Client: The target is a MIP18 family-like domain-containing protein from Hippea, possibly just one domain of it.

Target sequence: MITKDVILDKLKEIYEPCAPIIDIVRMGMIEDIEIEDNNVKVFLILTTPNCPAKFKMIKTVEGKLREMDGIGNVEVIVLDKKWSPDKLSEEDKRRLGFI

The starting minibinder, 85 residues long: GLRWHYRETPLEIDDPDVKGLRVNEWESVDENGNIRRLVILILTLKGVDPGAMASRMFATNSPRDEEADERYRDIALELLEEARQ

A model of the two together, with the target as the first chain:
């Protein structure tokens, strides 16, 4: 059964290339997930505005989710919202070098 | 809380395989002058697909000065070496 938790667990396999020790879920890049039947929409926030690797990230997320058994349509939507370091947990902030 | 100020700036680096190096950063400075800075270095390589850029995210409490820029260049050279493997 395709649930939000199952989708999030799958997305935790994807890492932001610039911070390869923090997955895109922990990075706070997943704003929302909508599931209808087995069709999935993932709403992303990119870490930088006008990211030149935007399409590569979309393709990576789409491809990862399309590997799932029973998955239907997969749509990835990049939101026009600003990311900030406040999305990071205190643990992940320390791993990156914040005191 | 903290307010984050975002900016993108180029940083010169002298290497035949490098097309460019950019510094994307968020800076927060509190009322006492304490600095928090999250940095993404983005290294663009010559002769590779657009998606073959190398990057590294890290944090620092230091101001952005000439010494910091030299440290950023050193990190970028490490990224270049990793990308060559």
């Amino acid at each position: 059964m395709i649930t939000k938790d199952v989708i999030l667990d799958k997305l935790k396999e994807i890492y932001e290339p610039c911070a390869p020790i923090i997955d895109i879920v922990r990075m706070g890049m997943i704003e929302d997930i909508e599931i209808e039947d087995n069709n999935v929409k993932v709403f992303l926030i990119l870490t930088t505005p006008n990211c030149p690797a935007k399409f590569k990230m979309i393709k990576t997320v789409e491809g990862k989710l399309r590997e799932m058994d029973g998955i239907g349509n997969v749509e990835v939507i990049v939101l026009d919202k600003k990311w900030s370091p406040d999305k990071l947990s205190e643990e992940d902030k320390r791993r990156l070098g914040f005191i | 809380g903290l307010r984050w100020h975002y900016r993108e700036t180029p940083l010169e680096i002298d290497d035949p395989d490098v097309k460019g190096l950019r510094v994307n950063e968020w800076e927060s400075v509190d009322e006492n002058g304490n600095i928090r800075r999250l940095v993404i270095l983005i290294l663009t390589l010559k002769g590779v697909d657009p998606g073959a850029m190398a990057s590294r995210m890290f944090a620092t409490n230091s101001p952005r000065d000439e010494e910091a820029d030299e440290r950023y260049r050193d990190i970028a050279l490490e990224l270049l070496e990793e990308a060559r493997q």

Where on the target does it sit?

Consultant: The site spans the target's loops around Cys18 and Thr48, and its C-terminal stretch from Trp83 to Ile99. All the structures and changes in binding here are computed, not measured.

Client: What does Met57Arg do to the binder?

Consultant: It ranks far worse than the start. Met57, on strand 4, makes a backbone hydrogen bond with target Cys18 and nestles among target Cys18, Ala19, Met27 and Leu96. With arginine, the binder cannot be placed reliably, probably because this greasy patch suits a charge poorly.

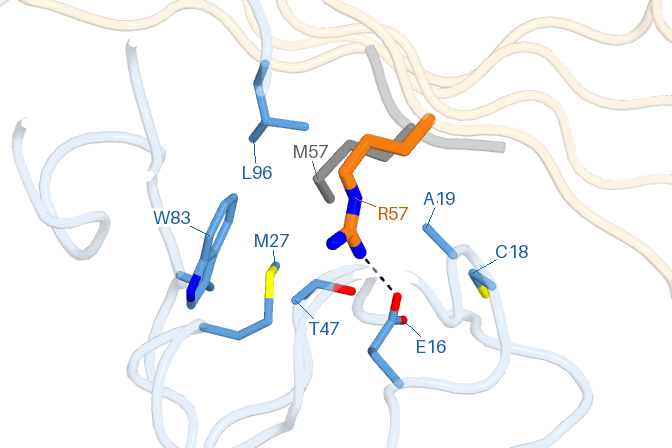
Met57Arg near target Cys18, Ala19, Met27 and Leu96, with the old side chain gray, the new one orange and target residues blue. Throughout, dashed lines are the polar contacts of just the one model drawn; the text counts only contacts that most of the models share.

Client: And Ala59Met, on the same strand?

Consultant: The modelled interaction gets stronger, making this the best design so far. Ala59 lies against target Leu96, Gly97 and Phe98, with a backbone bond to Leu96. Methionine reaches target Lys93 and Phe98, and its backbone pairs with Gly97 and Ile99 instead. Binder Arg36 also gains a salt bridge to target Glu90. The longer side chain seems to reseat the target's tail along the strand.

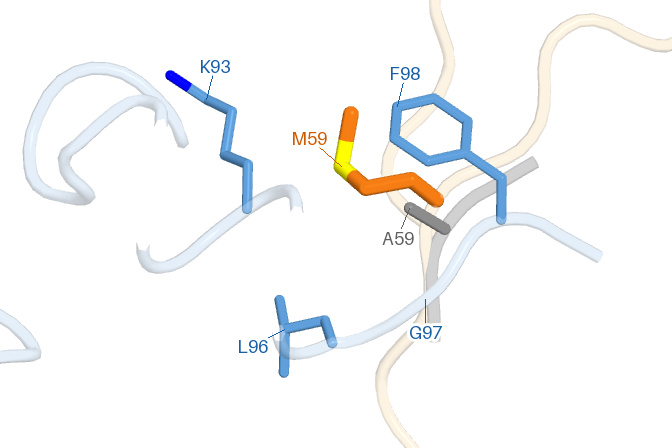
Ala59Met with target Lys93, Leu96, Gly97 and Phe98.

Client: What about adding Thr44Asp?

Consultant: The ranking is essentially unchanged, so it isn't kept. Neither side chain at this strand 3 position holds a steady contact with the target.

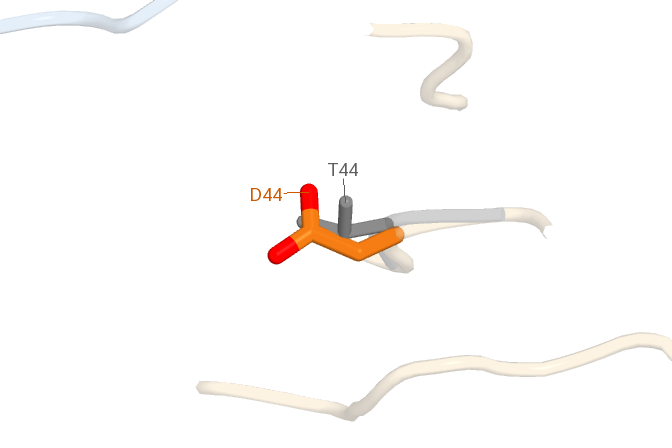
Thr44Asp, with no target residue near enough to draw.

Client: And Thr44Asp + Val48Pro + Glu66Pro + Asp74Ala?

Consultant: That ranks better, and all four carry forward. Asp44 only grazes target Pro52, while binder positions 48, in a loop, and 66 and 74, in the helix, make no lasting contact before or after. The gains lie elsewhere: binder Arg22 bonds to the backbone of target Asn50, and binder Ile40 and Ile42 meet target Thr48 and Pro52, respectively. The prolines may stiffen the binder, but no single mutation can be credited.

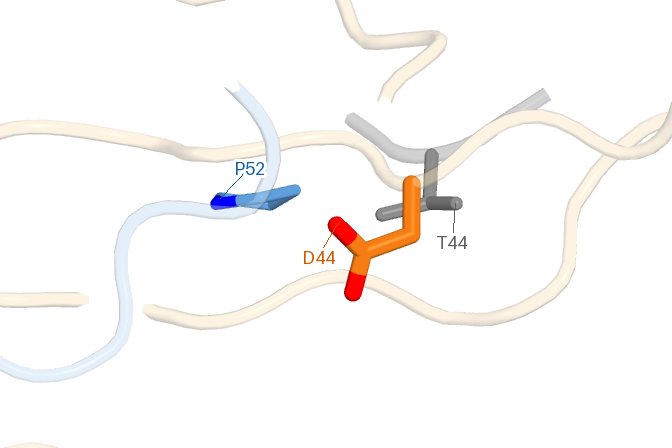
Thr44Asp beside target Pro52.

Client: How does Arg36His + Leu38Met + Phe58Ile + Asn61Tyr fare?

Consultant: It is disfavored by the calculation. His36 loses the salt bridge to target Glu90, Ile58 leaves target Ile99, and Tyr61 leaves target Phe98. Met38, on strand 3, keeps target Pro85 but trades Trp83 for Leu88. A looser hold on the target's tail is the likely combined cost.

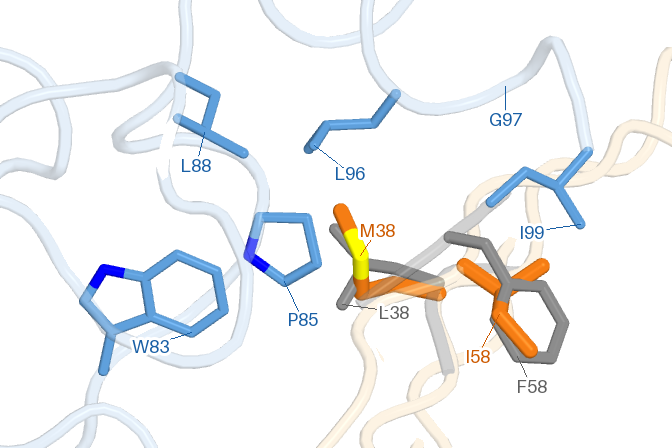
Leu38Met and Phe58Ile with target Trp83, Pro85, Leu88 and Ile99.

Client: What happens with Met59Ile?

Consultant: The modelled interaction gets much weaker. Isoleucine keeps methionine's partners and backbone bonds, even adding target Leu96, while binder Ile40 loses target Thr48. Those contacts hardly explain so large a drop; perhaps branching near the backbone fits badly here.

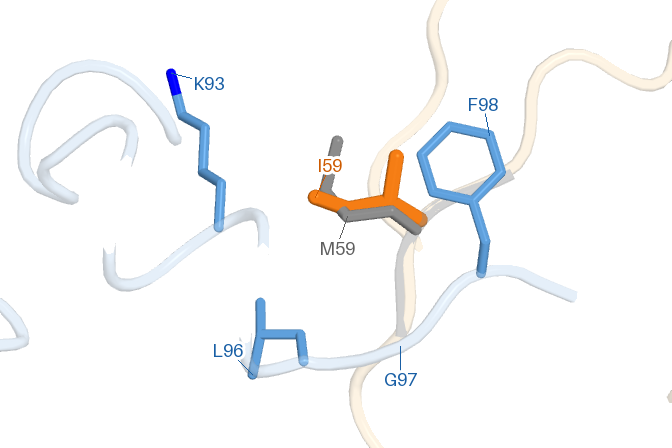
Met59Ile among target Lys93, Leu96, Gly97 and Phe98.

Client: And next door, Phe58Gln?

Consultant: It ranks worse. Both side chains touch target Ile99, but a polar amide is presumably a poorer partner for it than an aromatic ring. Binder Arg22 also loses its bond to target Asn50, though new contacts form with target Asp86.

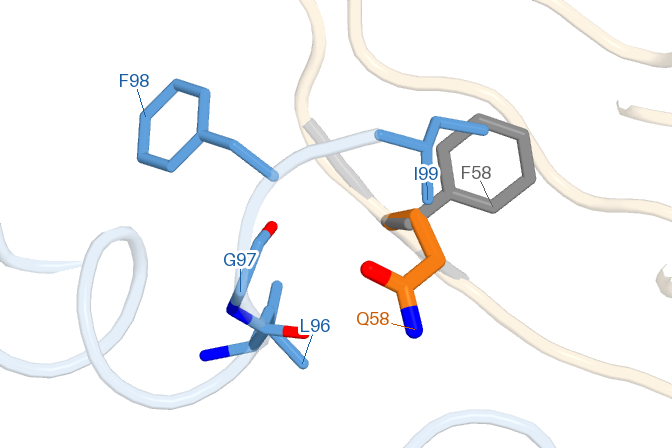
Phe58Gln with target Leu96 through Ile99.

Client: What does the reversal, Met59Ala, give?

Consultant: A weaker modelled interaction than the best design so far. The backbone bond returns to target Leu96, and the contact with target Lys93 goes. Binder Arg36 loses target Glu90 and binder Phe58 loses target Ile99, supporting the idea that methionine organizes its neighbors' contacts too.

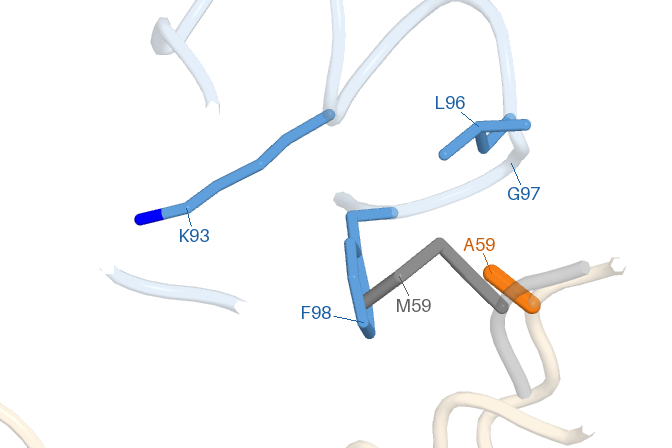
Met59Ala near target Lys93, Leu96, Gly97 and Phe98.

Client: How about Asn24Lys + Arg36Ile + Ser55Ile + Met57Tyr?

Consultant: The calculation strongly disfavors it. Lys24 still meets target Thr48, but Ile36 cannot form the salt bridge, and Ile55 lacks the hydroxyl that bonds to the backbone of target Cys18. Tyr57 keeps target Ala19 and Leu96 while losing Met27 and Cys18, backbone bond included. Its ring may fit poorly, though the mutations' effects can't be separated.

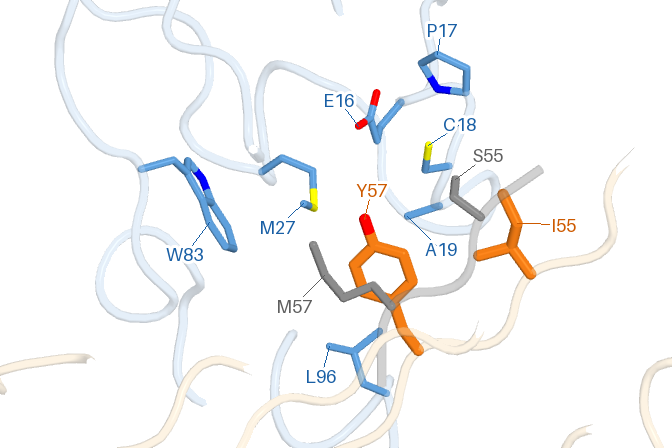
Met57Tyr and Ser55Ile with target Cys18, Ala19, Met27 and Leu96.

Client: And Tyr6Glu + Glu8Arg + Arg22Tyr + Asn61His?

Consultant: This design ranks worse. On strand 1, Glu6 gives up tyrosine's contact with target Pro49; Arg8 picks up that proline but loses glutamate's hydrogen bond to target Asn50. Tyr22, on strand 2, loses its position's bond to Asn50 as well, while His61 stays against target Phe98. The cost plausibly lies along that Asn50 loop.

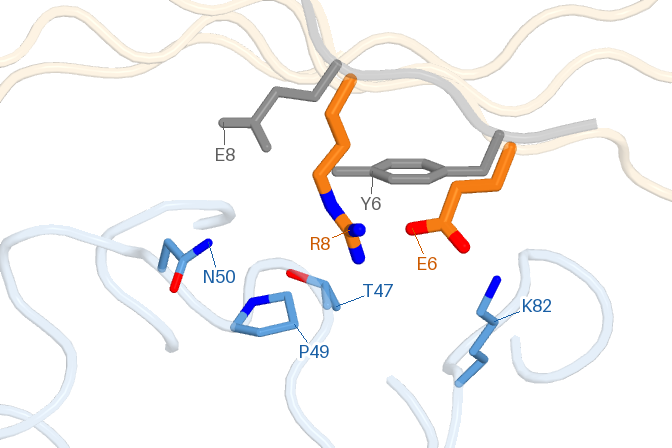
Glu8Arg and Tyr6Glu with target Thr47, Pro49, Asn50 and Lys82.

Client: What about Met59Ser?

Consultant: The modelled interaction becomes far weaker. Serine touches target Phe98 and bonds to the backbone of Leu96, but the Lys93 contact and the pairing with Gly97 and Ile99 disappear, as does binder Arg36's salt bridge. It is probably both too short and too polar.

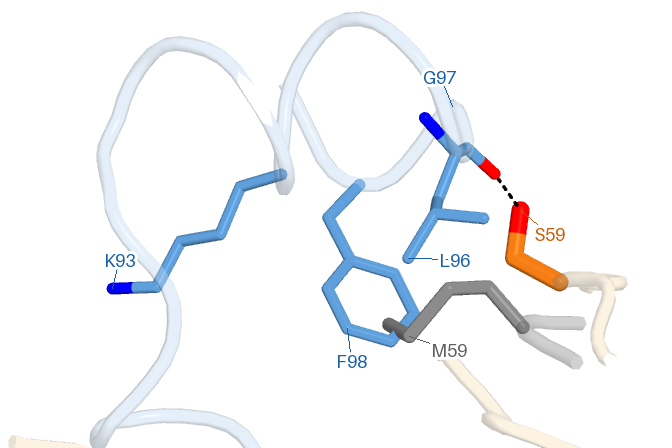
Met59Ser beside target Lys93, Leu96, Gly97 and Phe98.

Client: And Trp4Asn + Asp44Ile + Ser55Tyr + Met59Phe?

Consultant: It ranks far worse. The mutations replace side chains that meet target Pro85 and Asp86, Pro52, Cys18, and Lys93 and Phe98, in that order. No trustworthy arrangement of the complex emerges, so there are no new contacts to show which change matters.

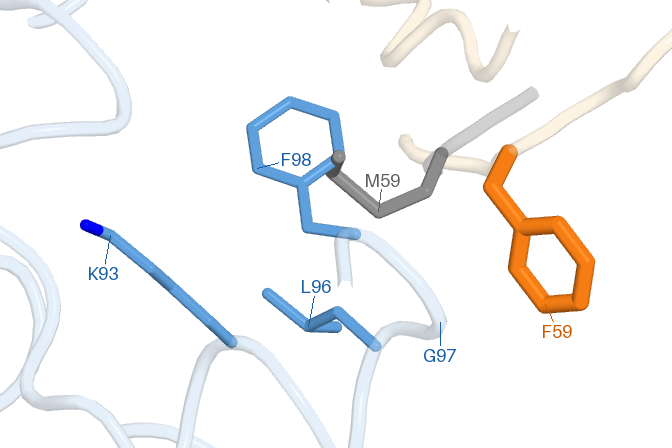
Met59Phe with target Lys93, Leu96, Gly97 and Phe98.

Client: What does Asn61Ile do alone?

Consultant: It is heavily disfavored by the calculation. This loop position still touches target Phe98, but the binder shifts, losing Arg36's salt bridge and Ser55's bond to target Cys18, despite gains at target Asp86. Asparagine may allow a loop shape that branched isoleucine resists.

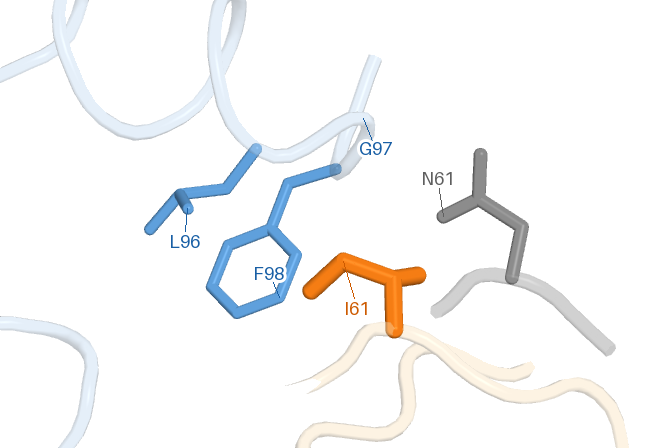
Asn61Ile near target Leu96, Gly97 and Phe98, with the old binder laid onto the new pose.

Client: And Gly1Gln, at the binder's N-terminus?

Consultant: The modelled interaction gets weaker. Glycine just brushes target Asp86, and glutamine makes no stable contact. So small a change leaves the result unexplained.

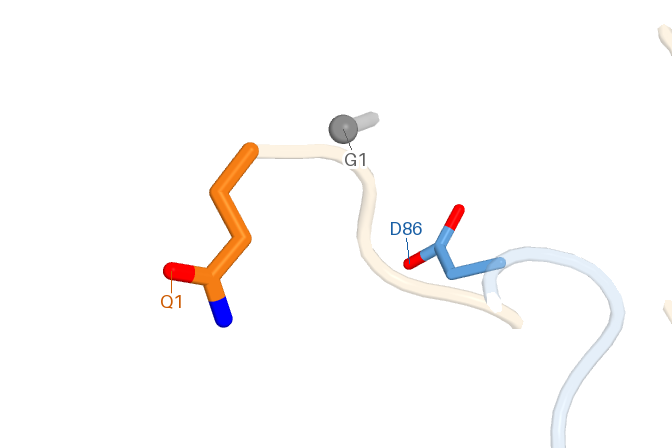
Gly1Gln near target Asp86.

Client: How does Asn24His + Gly51Ser + Met57Arg + Met59Glu rank?

Consultant: Far worse than the best design so far. His24 keeps target Thr48, and Ser51, in a loop, reaches target Lys56. But the binder shifts: Arg57 leaves target Cys18, Ala19 and Met27 to lie by Ile21 and Leu96, and Glu59 merely skims target Gly97. Putting charges in place of both methionines probably unseats strand 4.

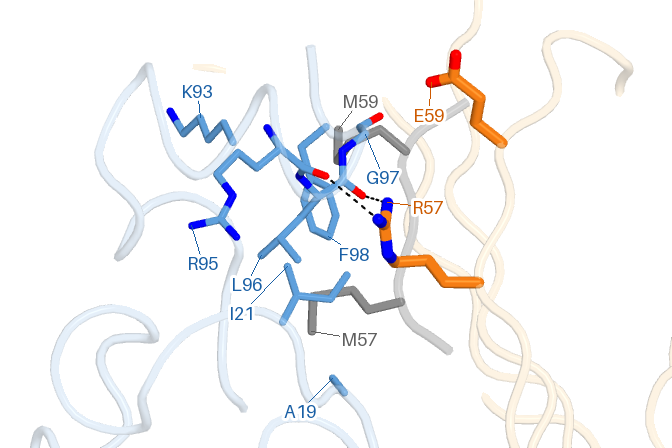
Met57Arg and Met59Glu with target Ala19, Ile21, Lys93, Leu96 and Gly97.

Client: What about Gly1Tyr + Leu2Arg + Ile40Leu + Ser62Val?

Consultant: The calculation disfavors it. On strand 3, Leu40 keeps target Cys18 but loses Thr48. In the loops, Arg2 still grazes target Asp86, while Tyr1 and Val62 lose faint contacts. Binder Met57 also loses its backbone bond to target Cys18, which may outweigh new contacts with target Pro17.

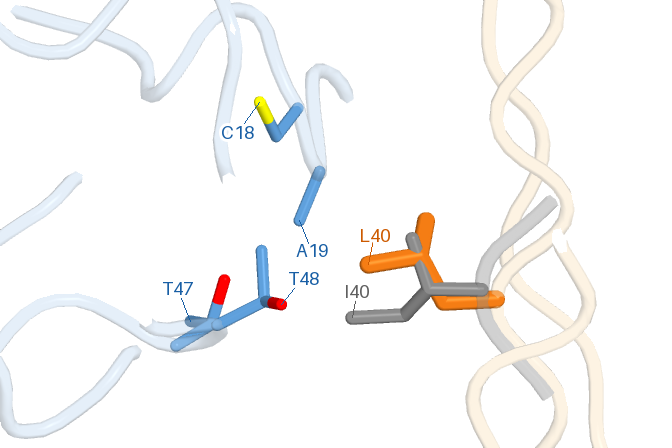
Ile40Leu with target Cys18, Ala19, Thr47 and Thr48.

Client: And Trp4Val?

Consultant: The modelled interaction is much weaker. Trp4, in the binder's opening loop, rests on target Pro85 and hydrogen-bonds to target Asp86. Valine scarcely reaches the proline and has no side-chain donor, suggesting that tryptophan's broad ring and its NH both count.

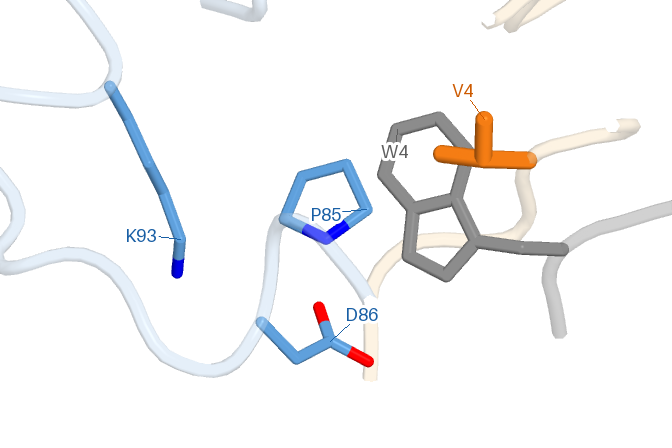
Trp4Val with target Pro85, Asp86 and Lys93.

Client: What comes of Ile42Ala + Leu43Ala + Thr60Asp + Leu77Glu?

Consultant: It is favored by the calculation and becomes the best design so far. Asp60, in the loop after strand 4, leans on target Ile99 where threonine bonds to its backbone. Ala42 gives up target Thr48 and Pro52, and binder positions 43 and 77 have no steady contact either way. Binder Leu2 and Trp4 gain contacts with target Asp86, and binder Arg22 moves from target Asn50 to Pro52. This mix of gains and losses doesn't identify a cause.

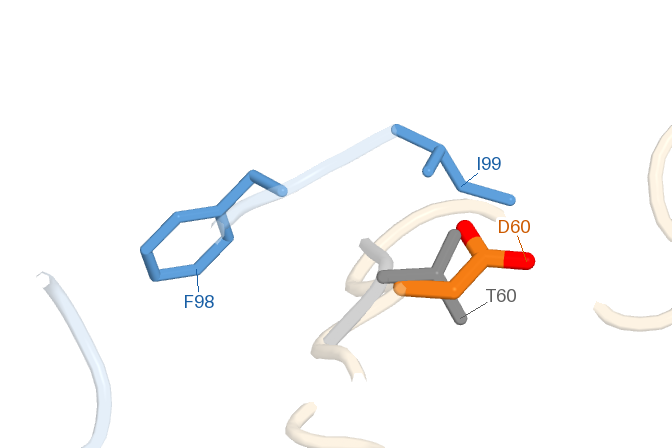
Thr60Asp beside target Phe98 and Ile99.

Client: And on that design, Leu2Ile + Tyr6Asn + Arg56Lys + Ile75Val?

Consultant: It ranks far worse. Ile2 loses the backbone bond to target Asp86, Asn6 leaves target Pro49, and Val75, in the helix, no longer reaches target Ile99. Binder position 56 only brushes target Cys18 either way. Binder Arg36's salt bridge goes too, so several losses probably add up.

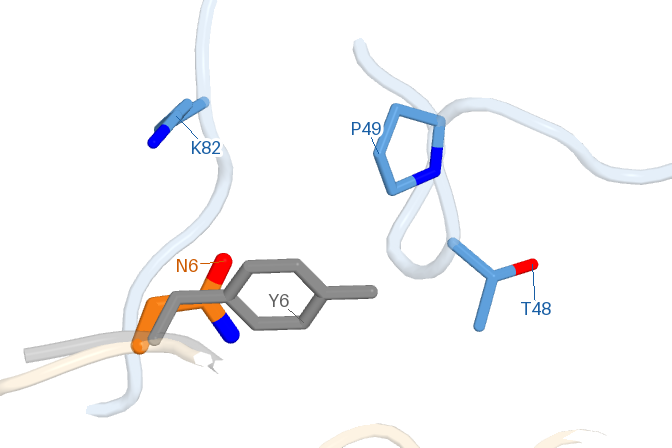
Tyr6Asn with target Thr48, Pro49 and Lys82.

Client: Which design is best overall?

Consultant: The one carrying Ala59Met, then Thr44Asp + Val48Pro + Glu66Pro + Asp74Ala, then Ile42Ala + Leu43Ala + Thr60Asp + Leu77Glu. It ranks far better than the start, and its interface is predicted with confidence.

Its sequence: GLRWHYRETPLEIDDPDVKGLRVNEWESVDENGNIRRLVILAADLKGPDPGAMASRMFMDNSPRDPEADERYRAIAEELLEEARQ

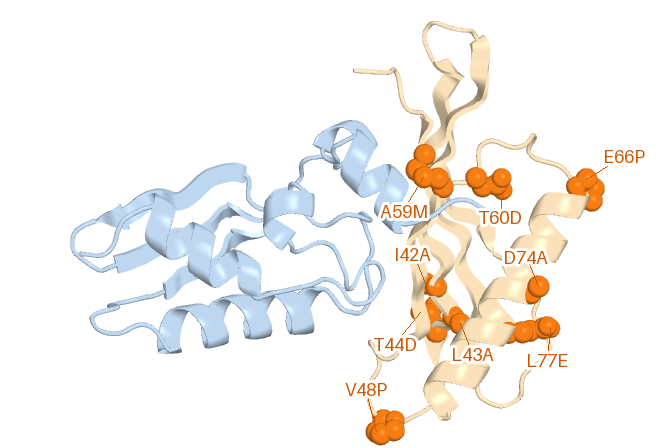
The whole final complex, with the target pale blue, the binder pale orange and side chains that differ from the start as orange spheres.

Client: So what does this target want from a binder?

Consultant: The predictions favor a strand whose backbone bonds to target Cys18, Gly97 and Ile99, bearing long, flexible, nonpolar side chains: Met57 for the patch around target Met27 and Leu96, and Met59 for target Lys93 and Phe98. Single mutations also support binder Trp4 against target Pro85 and Asp86, binder Phe58 against target Ile99, and asparagine over isoleucine at binder position 61.

The best design also sets its Tyr6 on target Pro49, its Trp26 and Leu38 on target Trp83 and Pro85, and its Arg36 opposite target Glu90, though none of these is tested alone.

The predictions argue against arginine at binder position 57, small, polar or beta-branched residues at 59, glutamine at 58 or 1, and shrinking Trp4. A nonpolar side chain alone appears insufficient here: its length and shape have to fit as well.